The surface covered by the binder in this study lay on a bacterial DUF4276 domain-containing protein. It combined a long loop, rich in histidine, proline and lysine, with parts of neighbouring helices that displayed threonines and more basic side chains. The binder was a helical miniprotein of 86 residues. All structures and binding effects described here were predicted by computation, and none was measured.

The target sequence was: MKLGLILECPKQGTDHQVYEYVIQKLCRDIEVIVVPSGSTNKPGMIAKCGEIAKTLIDAEHCDRVAILWDLIPAWGGTACRKDDVEAIINNLNAANVDLAKVKLICIEPELEGWLIVEGTALTKYKTGICHPHPVKKFNGVKLSAKSDFSKKTISKYLERRYNDITEAIRIAKNIDDFDKIARKHETFARLKDFIEEICR

The starting binder was: MEVFEKAFNAMSEEDREFAIRRARNIVGWWREGIEGLSDEEVIKYLKKYIEEDIEELEKEEDPDNRQDTIAFIIAELNLLKEYEAR

Predicted structure:
């Protein structure tokens, strides 16, 4: 199974590393393919997604394509999953992409939400970077739509500024129970169900 | 303590066994995090966090957070027993 990813971050950015790690932990046999887009933001990804999807399907021979993006920040308005989806579908249609091959996954509010709805990954991560330091448990939290909630939550627990370029993958590698995250995060559950469906 | 004992005994046998297994891993995290501290300092932190975790358990409504908190209390109690016997 070849799965193409369309992302709003650069190839091998921290978000790409988290997605690939999670996908490969859920199914080892999936080959994850990402092509360079020249885009580093949501508007750019949305504008190019049709062209990129055709490249992944036609040139890279991907069996399926997934488009993953964060709901926040808002780029010129209020963050709205429905508006994002409509724009993506319009551009996929304009490029004559077979929509049956494409999965859309809007992470609400953002990727860091996956890291804070369950407490053990962040707890273990902090234990590994603070010595000597007694282990104080991080409690999984209810997510907020505020644009800085997830990153501020991590920063507060780490007692320093969270580095959103480097740290998401390092925290994610401490996840030991994906079912817990799926129970707490609808978007993660959708990704997990999709990956398990195509795993073969 | 009564809050913890009630919550732990209300769990299924399977869930209690799982919490005990998780507590062994959490003990390992504690040993790594307390390296270089005196036994007196470790005992002080353990007593503090046991108290805080029991207070959190009393207020916590999410089943997964409750199970996590129970596993941490088990680990902290096991370590406290070990350190007080030294």
């Amino acid at each position: 199974m070849k799965l193409g990813l369309i992302l709003e971050c650069p190839k091998q950015g921290t978000d790409h590393q988290v997605y690939e790690y999670v996908i490969q932990k859920l199914c080892r046999d999936i080959e994850v393919i990402v092509v360079p887009s020249g885009s580093t933001n949501k508007p750019g990804m949305i504008a190019k997604c049709g062209e990129i999807a055709k490249t992944l399907i036609d040139a890279e021979h991907c069996d399926r394509v997934a488009i993953l993006w964060d709901l926040i920040p808002a780029w010129g308005g209020t963050a709205c999953r429905k508006d994002d989806v409509e724009a993506i579908i319009n551009n996929l249609n304009a490029a004559n992409v077979d929509l049956a091959k494409v999965k859309l996954i809007c992470i609400e509010p953002e990727l860091e939400g996956w890291l804070i709805v369950e407490g053990t990954a962040l707890t273990k991560y902090k234990t590994g970077i603070c010595h000597p330091h007694p282990v104080k448990k991080f409690n999984g939290v209810k997510l907020s739509a505020k644009s800085d909630f997830s990153k501020k939550t991590i920063s507060k627990y780490l007692e320093r500024r969270y580095n959103d370029i480097t740290e998401a993958i390092r925290i994610a590698k401490n996840i030991d129970d994906f079912d817990k995250i799926a129970r707490k995060h609808e978007t993660f559950a959708r990704l997990k169900d999709f990956i398990e469906e195509i795993c073969r | 303590m009564e809050v913890f004992e009630k919550a732990f005994n209300a769990m299924s046998e399977e869930d209690r066994e799982f919490a005990i297994r998780r507590a062994r891993n959490i003990v390992g995290w504690w040993r790594e995090g307390i390296e270089g501290l005196s036994d007196e300092e470790v005992i002080k932190y353990l007593k503090k966090y046991i108290e805080e975790d029991i207070e959190e358990l009393e207020k916590e409504e999410d089943p997964d957070n409750r199970q996590d908190t129970i596993a941490f209390i088990i680990a902290e109690l096991n370590l406290l027993k070990e350190y007080e016997a030294r």

In the starting model, binder helices 2 and 3 gathered around the target loop from His131 to Asn139, while helix 4 reached from that loop to the target's Lys180, Arg183 and Lys184. Each step mutated the best design so far and was judged against it.

The first step combined p.Glu35Leu and p.Phe72Lys, and our model suggested that they severely hindered recognition of the target. The binder's Glu35, in a loop, had only grazed target Pro132, whereas Phe72 in helix 4 had rested against target Thr123 and Lys137. The variant could not be placed reliably. A lysine facing Lys137 might have been repelled, but the two mutations could not be judged separately, and both were dropped.

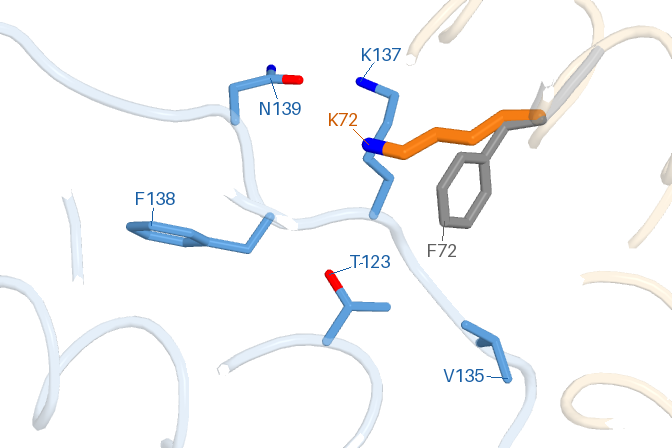
The p.Phe72Lys variant is laid onto the earlier design's pose near target Thr123 and Lys137, with the old side chain gray, the new one orange and target residues blue, as in all the close-ups. These views use one predicted model apiece and draw its polar contacts as dashes; only those that persist from model to model count as bonds in the text.

Once p.Asp53Arg was made, the predicted interaction was badly undermined. Asp53, in binder helix 3, had formed a salt bridge with target Lys136, and with arginine there no dependable binding arrangement emerged. The likely cause was that an attraction had become a repulsion. Aspartate stayed.

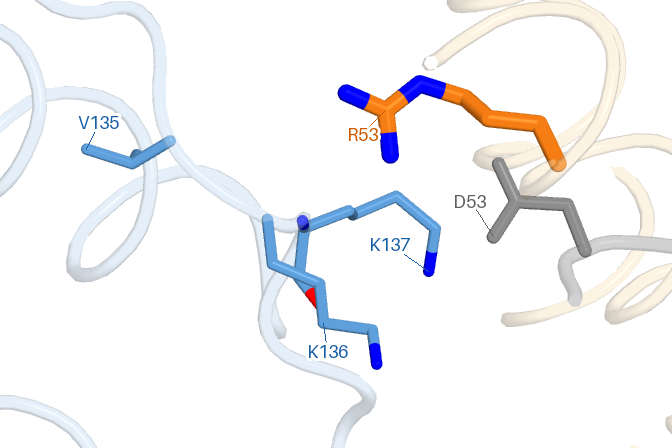
The p.Asp53Arg mutation is shown with target Val135, Lys136 and Lys137.

Next to be evaluated were p.Tyr45Phe and p.Glu56Lys, which together gave a far looser binder in the prediction. In helix 3, Tyr45 had lain against target Pro134, and Glu56 had paired with Lys136 and Lys137 while hydrogen bonding to Asn139. The variant's position was uncertain. Charge reversal beside those lysines was a plausible cause, although this step did not isolate it. Neither mutation was kept.

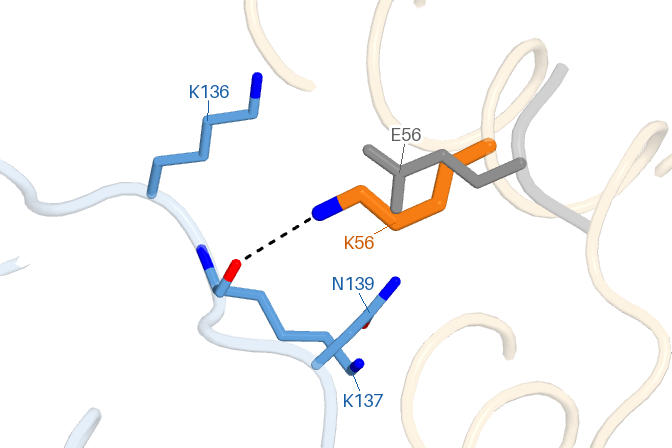
The p.Glu56Lys mutation is shown with target Lys136, Lys137 and Asn139.

Grafting p.Asp64Tyr and p.Phe72Asp onto the starting design greatly loosened its modelled grip. Both sat in helix 4, where Asp64 had made salt bridges with target Arg183 and Lys184, and Phe72 had covered Thr123 and Lys137. No trustworthy complex resulted, so the loss of charge at one site could not be distinguished from the loss of a ring at the other. The starting design remained the best.

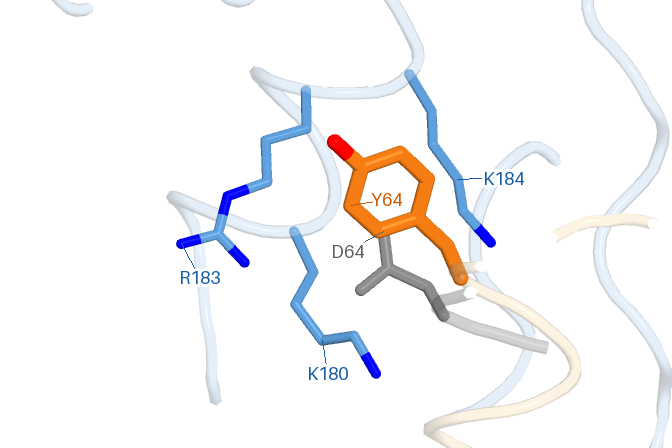
The p.Asp64Tyr mutation is shown with target Lys180, Arg183 and Lys184.

The variant carrying p.Gly33Ala and p.Glu56Asp was predicted to bind more strongly. In helix 2, Ala33 retained glycine's backbone hydrogen bond with target His133 and added contact with Pro134. The shorter Asp56 still engaged Lys136 and Asn139 but gave up the salt bridge to Lys137. Nearby, the binder's Tyr49 gained a hydrogen bond to the Pro134 backbone. The pair may have seated the target loop more snugly, and both were carried forward.

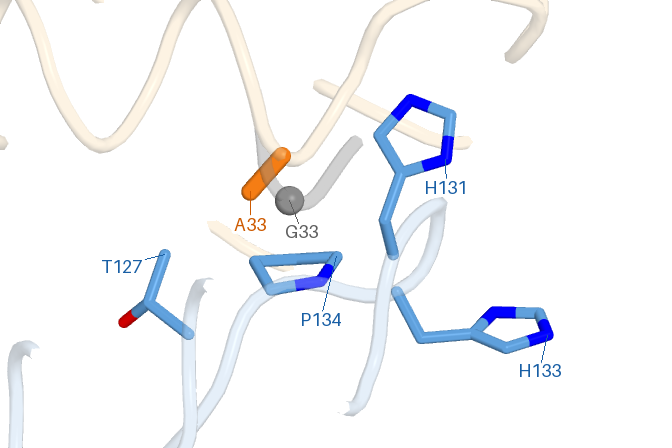
The p.Gly33Ala mutation is shown with target Thr127, His131, His133 and Pro134.

One would expect the p.Tyr45Phe variant to bind about as tightly as this new best design. Tyr45 had by now acquired a hydrogen bond to target His133. Phenylalanine lost it but still lay against Pro134, so the hydroxyl seemed dispensable. This also cast more suspicion on Lys56 in the earlier pairing. Tyr45 was retained.

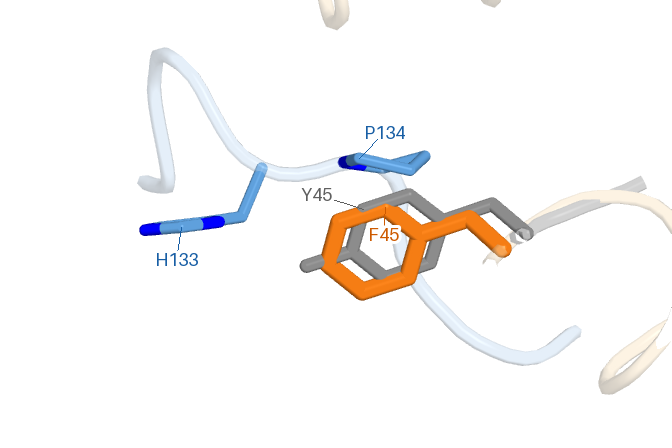
The p.Tyr45Phe mutation is shown with target His133 and Pro134.

Our model suggested that p.Tyr45Phe together with p.Phe72Gly strongly impaired recognition. The variant had no well-defined place on the target. Because Phe45 alone had been tolerated, the damage pointed to Gly72, which left no side chain to meet target Thr123 and Lys137 and may also have destabilized helix 4. The pair was discarded.

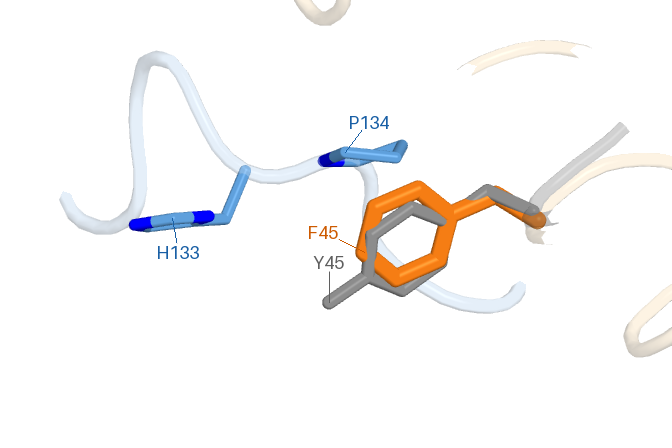
The p.Tyr45Phe mutation of this pair is shown beside target His133 and Pro134.

Once p.Tyr49Glu was introduced, the computed interaction weakened. Tyr49, in helix 3, had stretched across target Pro134, Val135 and Lys136 and hydrogen bonded to the Pro134 backbone. Glutamate merely brushed these residues and formed no salt bridge with Lys136. Negative charge apparently could not replace a well-fitted ring, even on a basic surface, and tyrosine stayed.

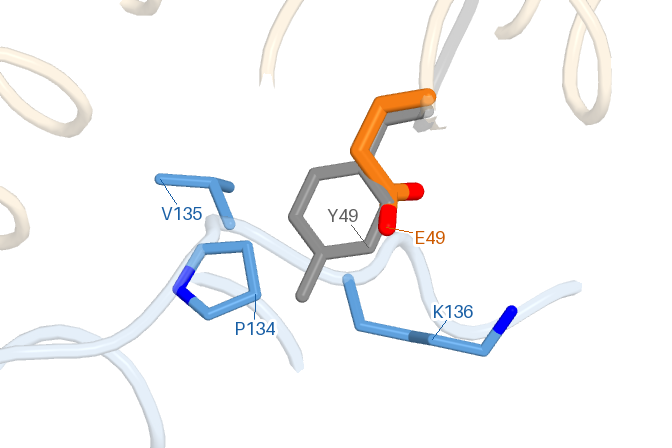
The p.Tyr49Glu mutation is shown with target Pro134, Val135 and Lys136.

The next step evaluated p.Arg22Gln with p.Phe72Tyr, and the result was a tighter predicted binder. Arg22, in helix 2, had hydrogen bonded to target Thr120 but stood close to the like charge of Lys180. Neutral glutamine lost that bond and only skirted Lys180. Tyr72 maintained contact with Lys137, though not Thr123, and the backbone hydrogen bond of binder Ala33 moved from His133 to His131. Relief of repulsion was a reasonable explanation, but neither mutation was tested alone. Both joined the best design so far.

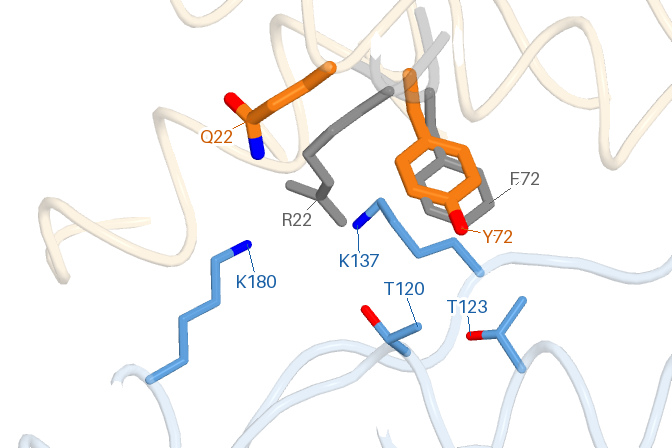
The p.Arg22Gln and p.Phe72Tyr mutations are shown with target Thr120, Thr123, Lys137 and Lys180.

Grafting p.Tyr49Met onto that design sharply loosened its predicted grip. Methionine still touched target Pro134, Val135 and Lys136, but the hydrogen bond to the Pro134 backbone disappeared, as did the binder's Glu52 contact with Lys136. A flexible chain was presumably a poor substitute for a rigid ring with a hydroxyl, and it was not adopted.

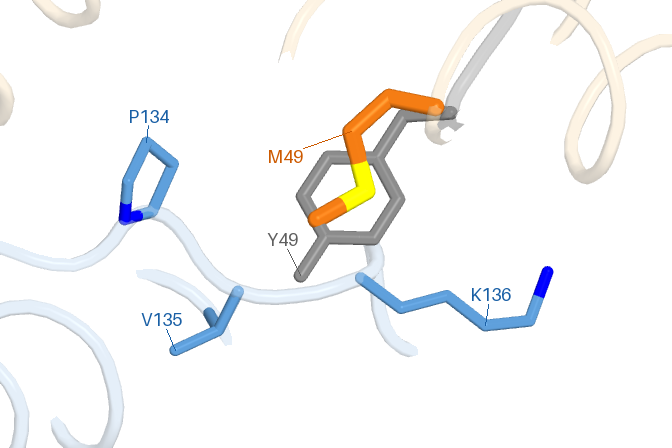
The p.Tyr49Met mutation is shown with target Pro134, Val135 and Lys136.

The p.Tyr49Leu variant probably bound less strongly as well, according to the model. Leucine reached the same target residues but could not bond to the Pro134 backbone, and the binder's hydrogen bonds from Ala33 to His131 and from Tyr45 to His133 also went. Hydrophobic contact alone seemed insufficient here, so Tyr49 remained. The contacts did not explain why leucine cost less than methionine.

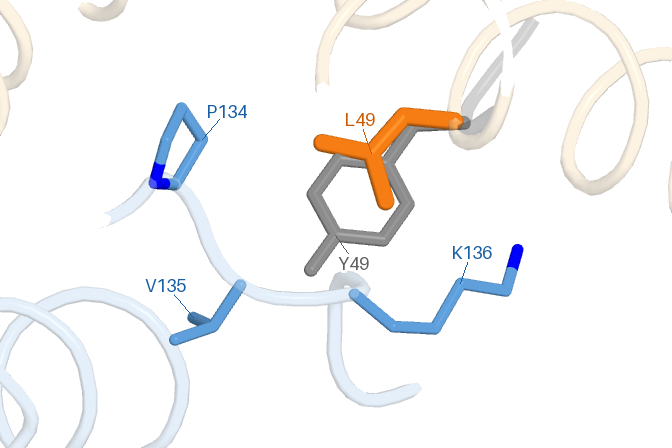
The p.Tyr49Leu mutation is shown with target Pro134, Val135 and Lys136.

One would expect a variant with both p.Ile34Tyr and p.Tyr49Leu to bind much more weakly than the best design so far. Tyr34, in helix 2, touched target Pro134 as isoleucine had, but Leu49 now reached only Lys136, and the binder's Trp30 lost Pro134. Since the drop exceeded that for Leu49 alone, the bulkier Tyr34 may have crowded its neighbours away from the proline. Both mutations were set aside.

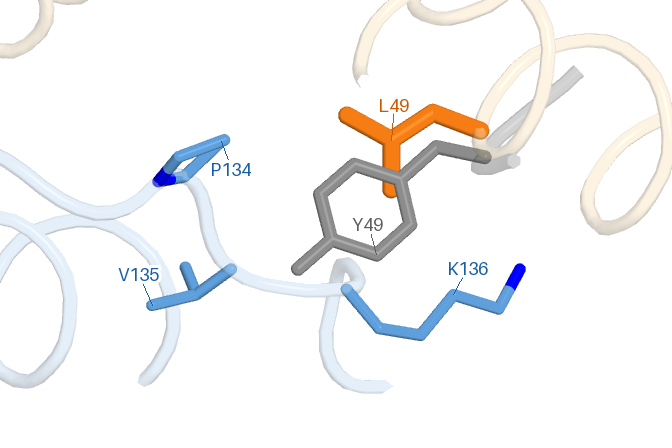
The p.Tyr49Leu mutation of this pair is shown beside target Pro134, Val135 and Lys136.

Our model suggested that p.Tyr45Glu with p.Tyr72His greatly hindered recognition. Glu45 still met target Pro134 but lost tyrosine's hydrogen bond and close contact with His133, while His72 stayed against Lys137. The binder's Leu37 and Glu52 also came away from Pro132 and Lys136. Both sites may have preferred a larger, less polar ring, but their effects were not separable, and both tyrosines were kept.

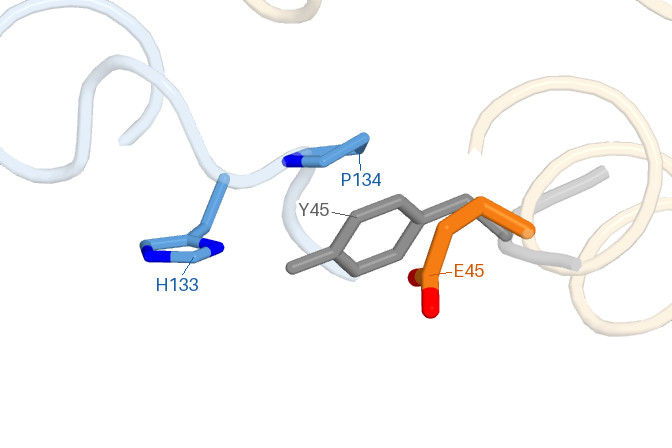
The p.Tyr45Glu mutation is shown with target His133 and Pro134.

Once p.Glu76Tyr was made, the predicted interaction was strengthened. Glu76, in helix 4, had made no lasting contact with the target, and tyrosine only skimmed Val135. Elsewhere, the binder's Tyr72 regained Thr123, and Trp29 shifted from Thr120 to Thr127. So light a direct contact hardly explained the gain, which may have come through neighbouring side chains. Tyr76 was carried forward.

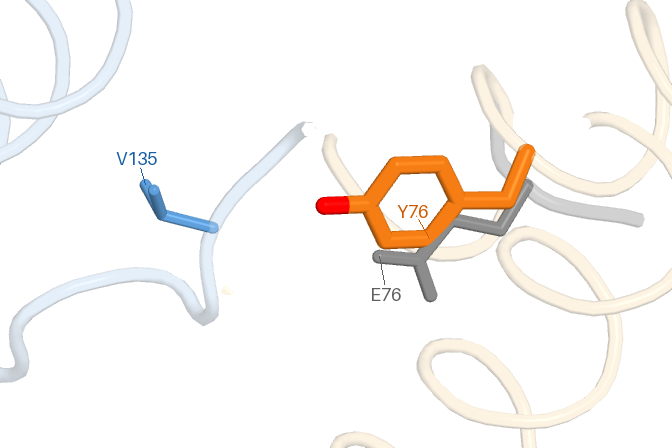
The p.Glu76Tyr mutation is shown with target Val135.

The pair evaluated next was p.Ala33Ser and p.Asp64Glu, which gave about as tight a predicted binder as the best design so far. Ser33 preserved the hydrogen bond to target His131, which used the binder's backbone. Glu64 reproduced the salt bridge to Arg183, by then aspartate's only steady contact. These conservative mutations seemed to offer little new, and neither was taken up.

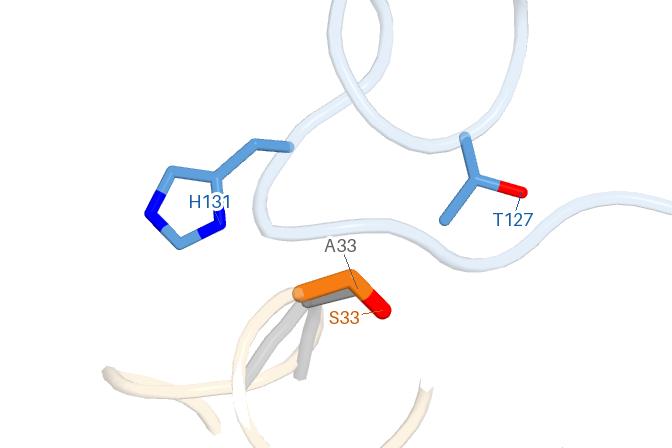
The p.Ala33Ser mutation is shown with target Thr127 and His131.

Grafting p.Asp64Val onto the best design so far improved its modelled grip. Valine gave up the salt bridge to target Arg183 and instead nestled against Lys180, Arg183 and Lys184. The binder's Phe18 and Gln22 also gained contact and a hydrogen bond, respectively, with Lys180, and Asp62 settled against Lys184. Lysine and arginine have long hydrocarbon stems, and covering these was probably worth more than an exposed ion pair. Val64 was kept.

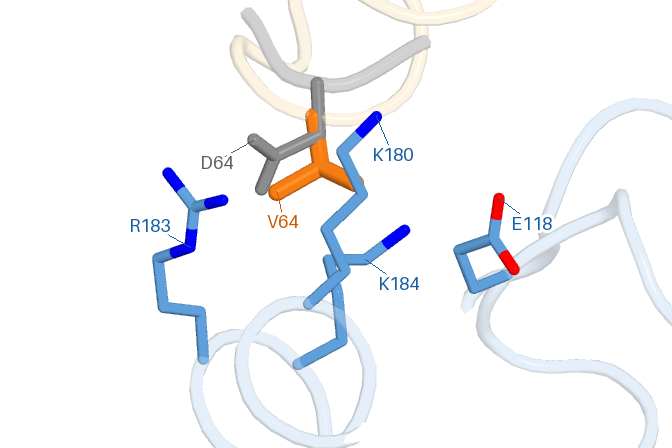
The p.Asp64Val mutation is shown with target Glu118, Lys180, Arg183 and Lys184.

The p.Asp62Glu variant was predicted to bind about as strongly as the Val64 design. In the loop before helix 4, either acid lay against target Lys184 and formed a salt bridge with it. The loop apparently accommodated the extra length without benefit, so Asp62 stayed.

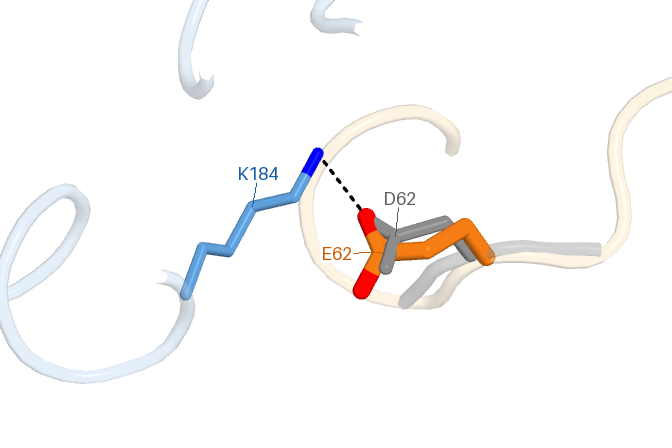
The p.Asp62Glu mutation is shown with target Lys184.

The best design overall carried p.Arg22Gln, p.Gly33Ala, p.Glu56Asp, p.Asp64Val, p.Phe72Tyr and p.Glu76Tyr. It was predicted to bind far better than the starting design, with a confidently modelled interface.

Its sequence was: MEVFEKAFNAMSEEDREFAIRQARNIVGWWREAIEGLSDEEVIKYLKKYIEEDIEDLEKEEDPVNRQDTIAYIIAYLNLLKEYEAR

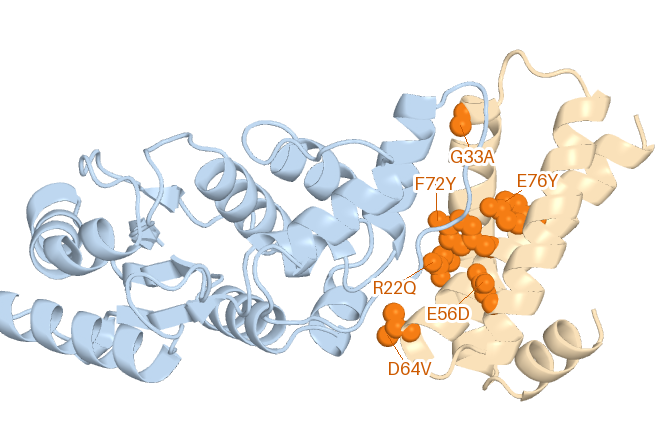
The whole final complex is shown with the target pale blue, the binder pale orange and the side chains that differ from the start as orange spheres.

Taken together, the predictions favored a binder that enclosed the target loop around Pro134 with Trp30, Ile34, Tyr45 and Tyr49, beside a small residue at position 33. Tyrosine at 49 outperformed every replacement tried, probably because it combined broad contact with a hydrogen bond to the target's backbone, whereas phenylalanine sufficed at 45. They also favored phenylalanine or tyrosine at 72, against target Thr123 and Lys137, and tyrosine nearby at 76.

Around the target's basic residues, the preferred chemistry depended on position. The favored design had acids at binder positions 53 and 56 facing Lys136, either acid at 62 facing Lys184, neutral glutamine at 22 beside Lys180, and a compact hydrophobic valine at 64 against Lys180, Arg183 and Lys184. The predictions argued against positive charge facing the target's lysines, against removing the rings at 49 and 72 and, more tentatively, against extra bulk at 34 or an acid at 45.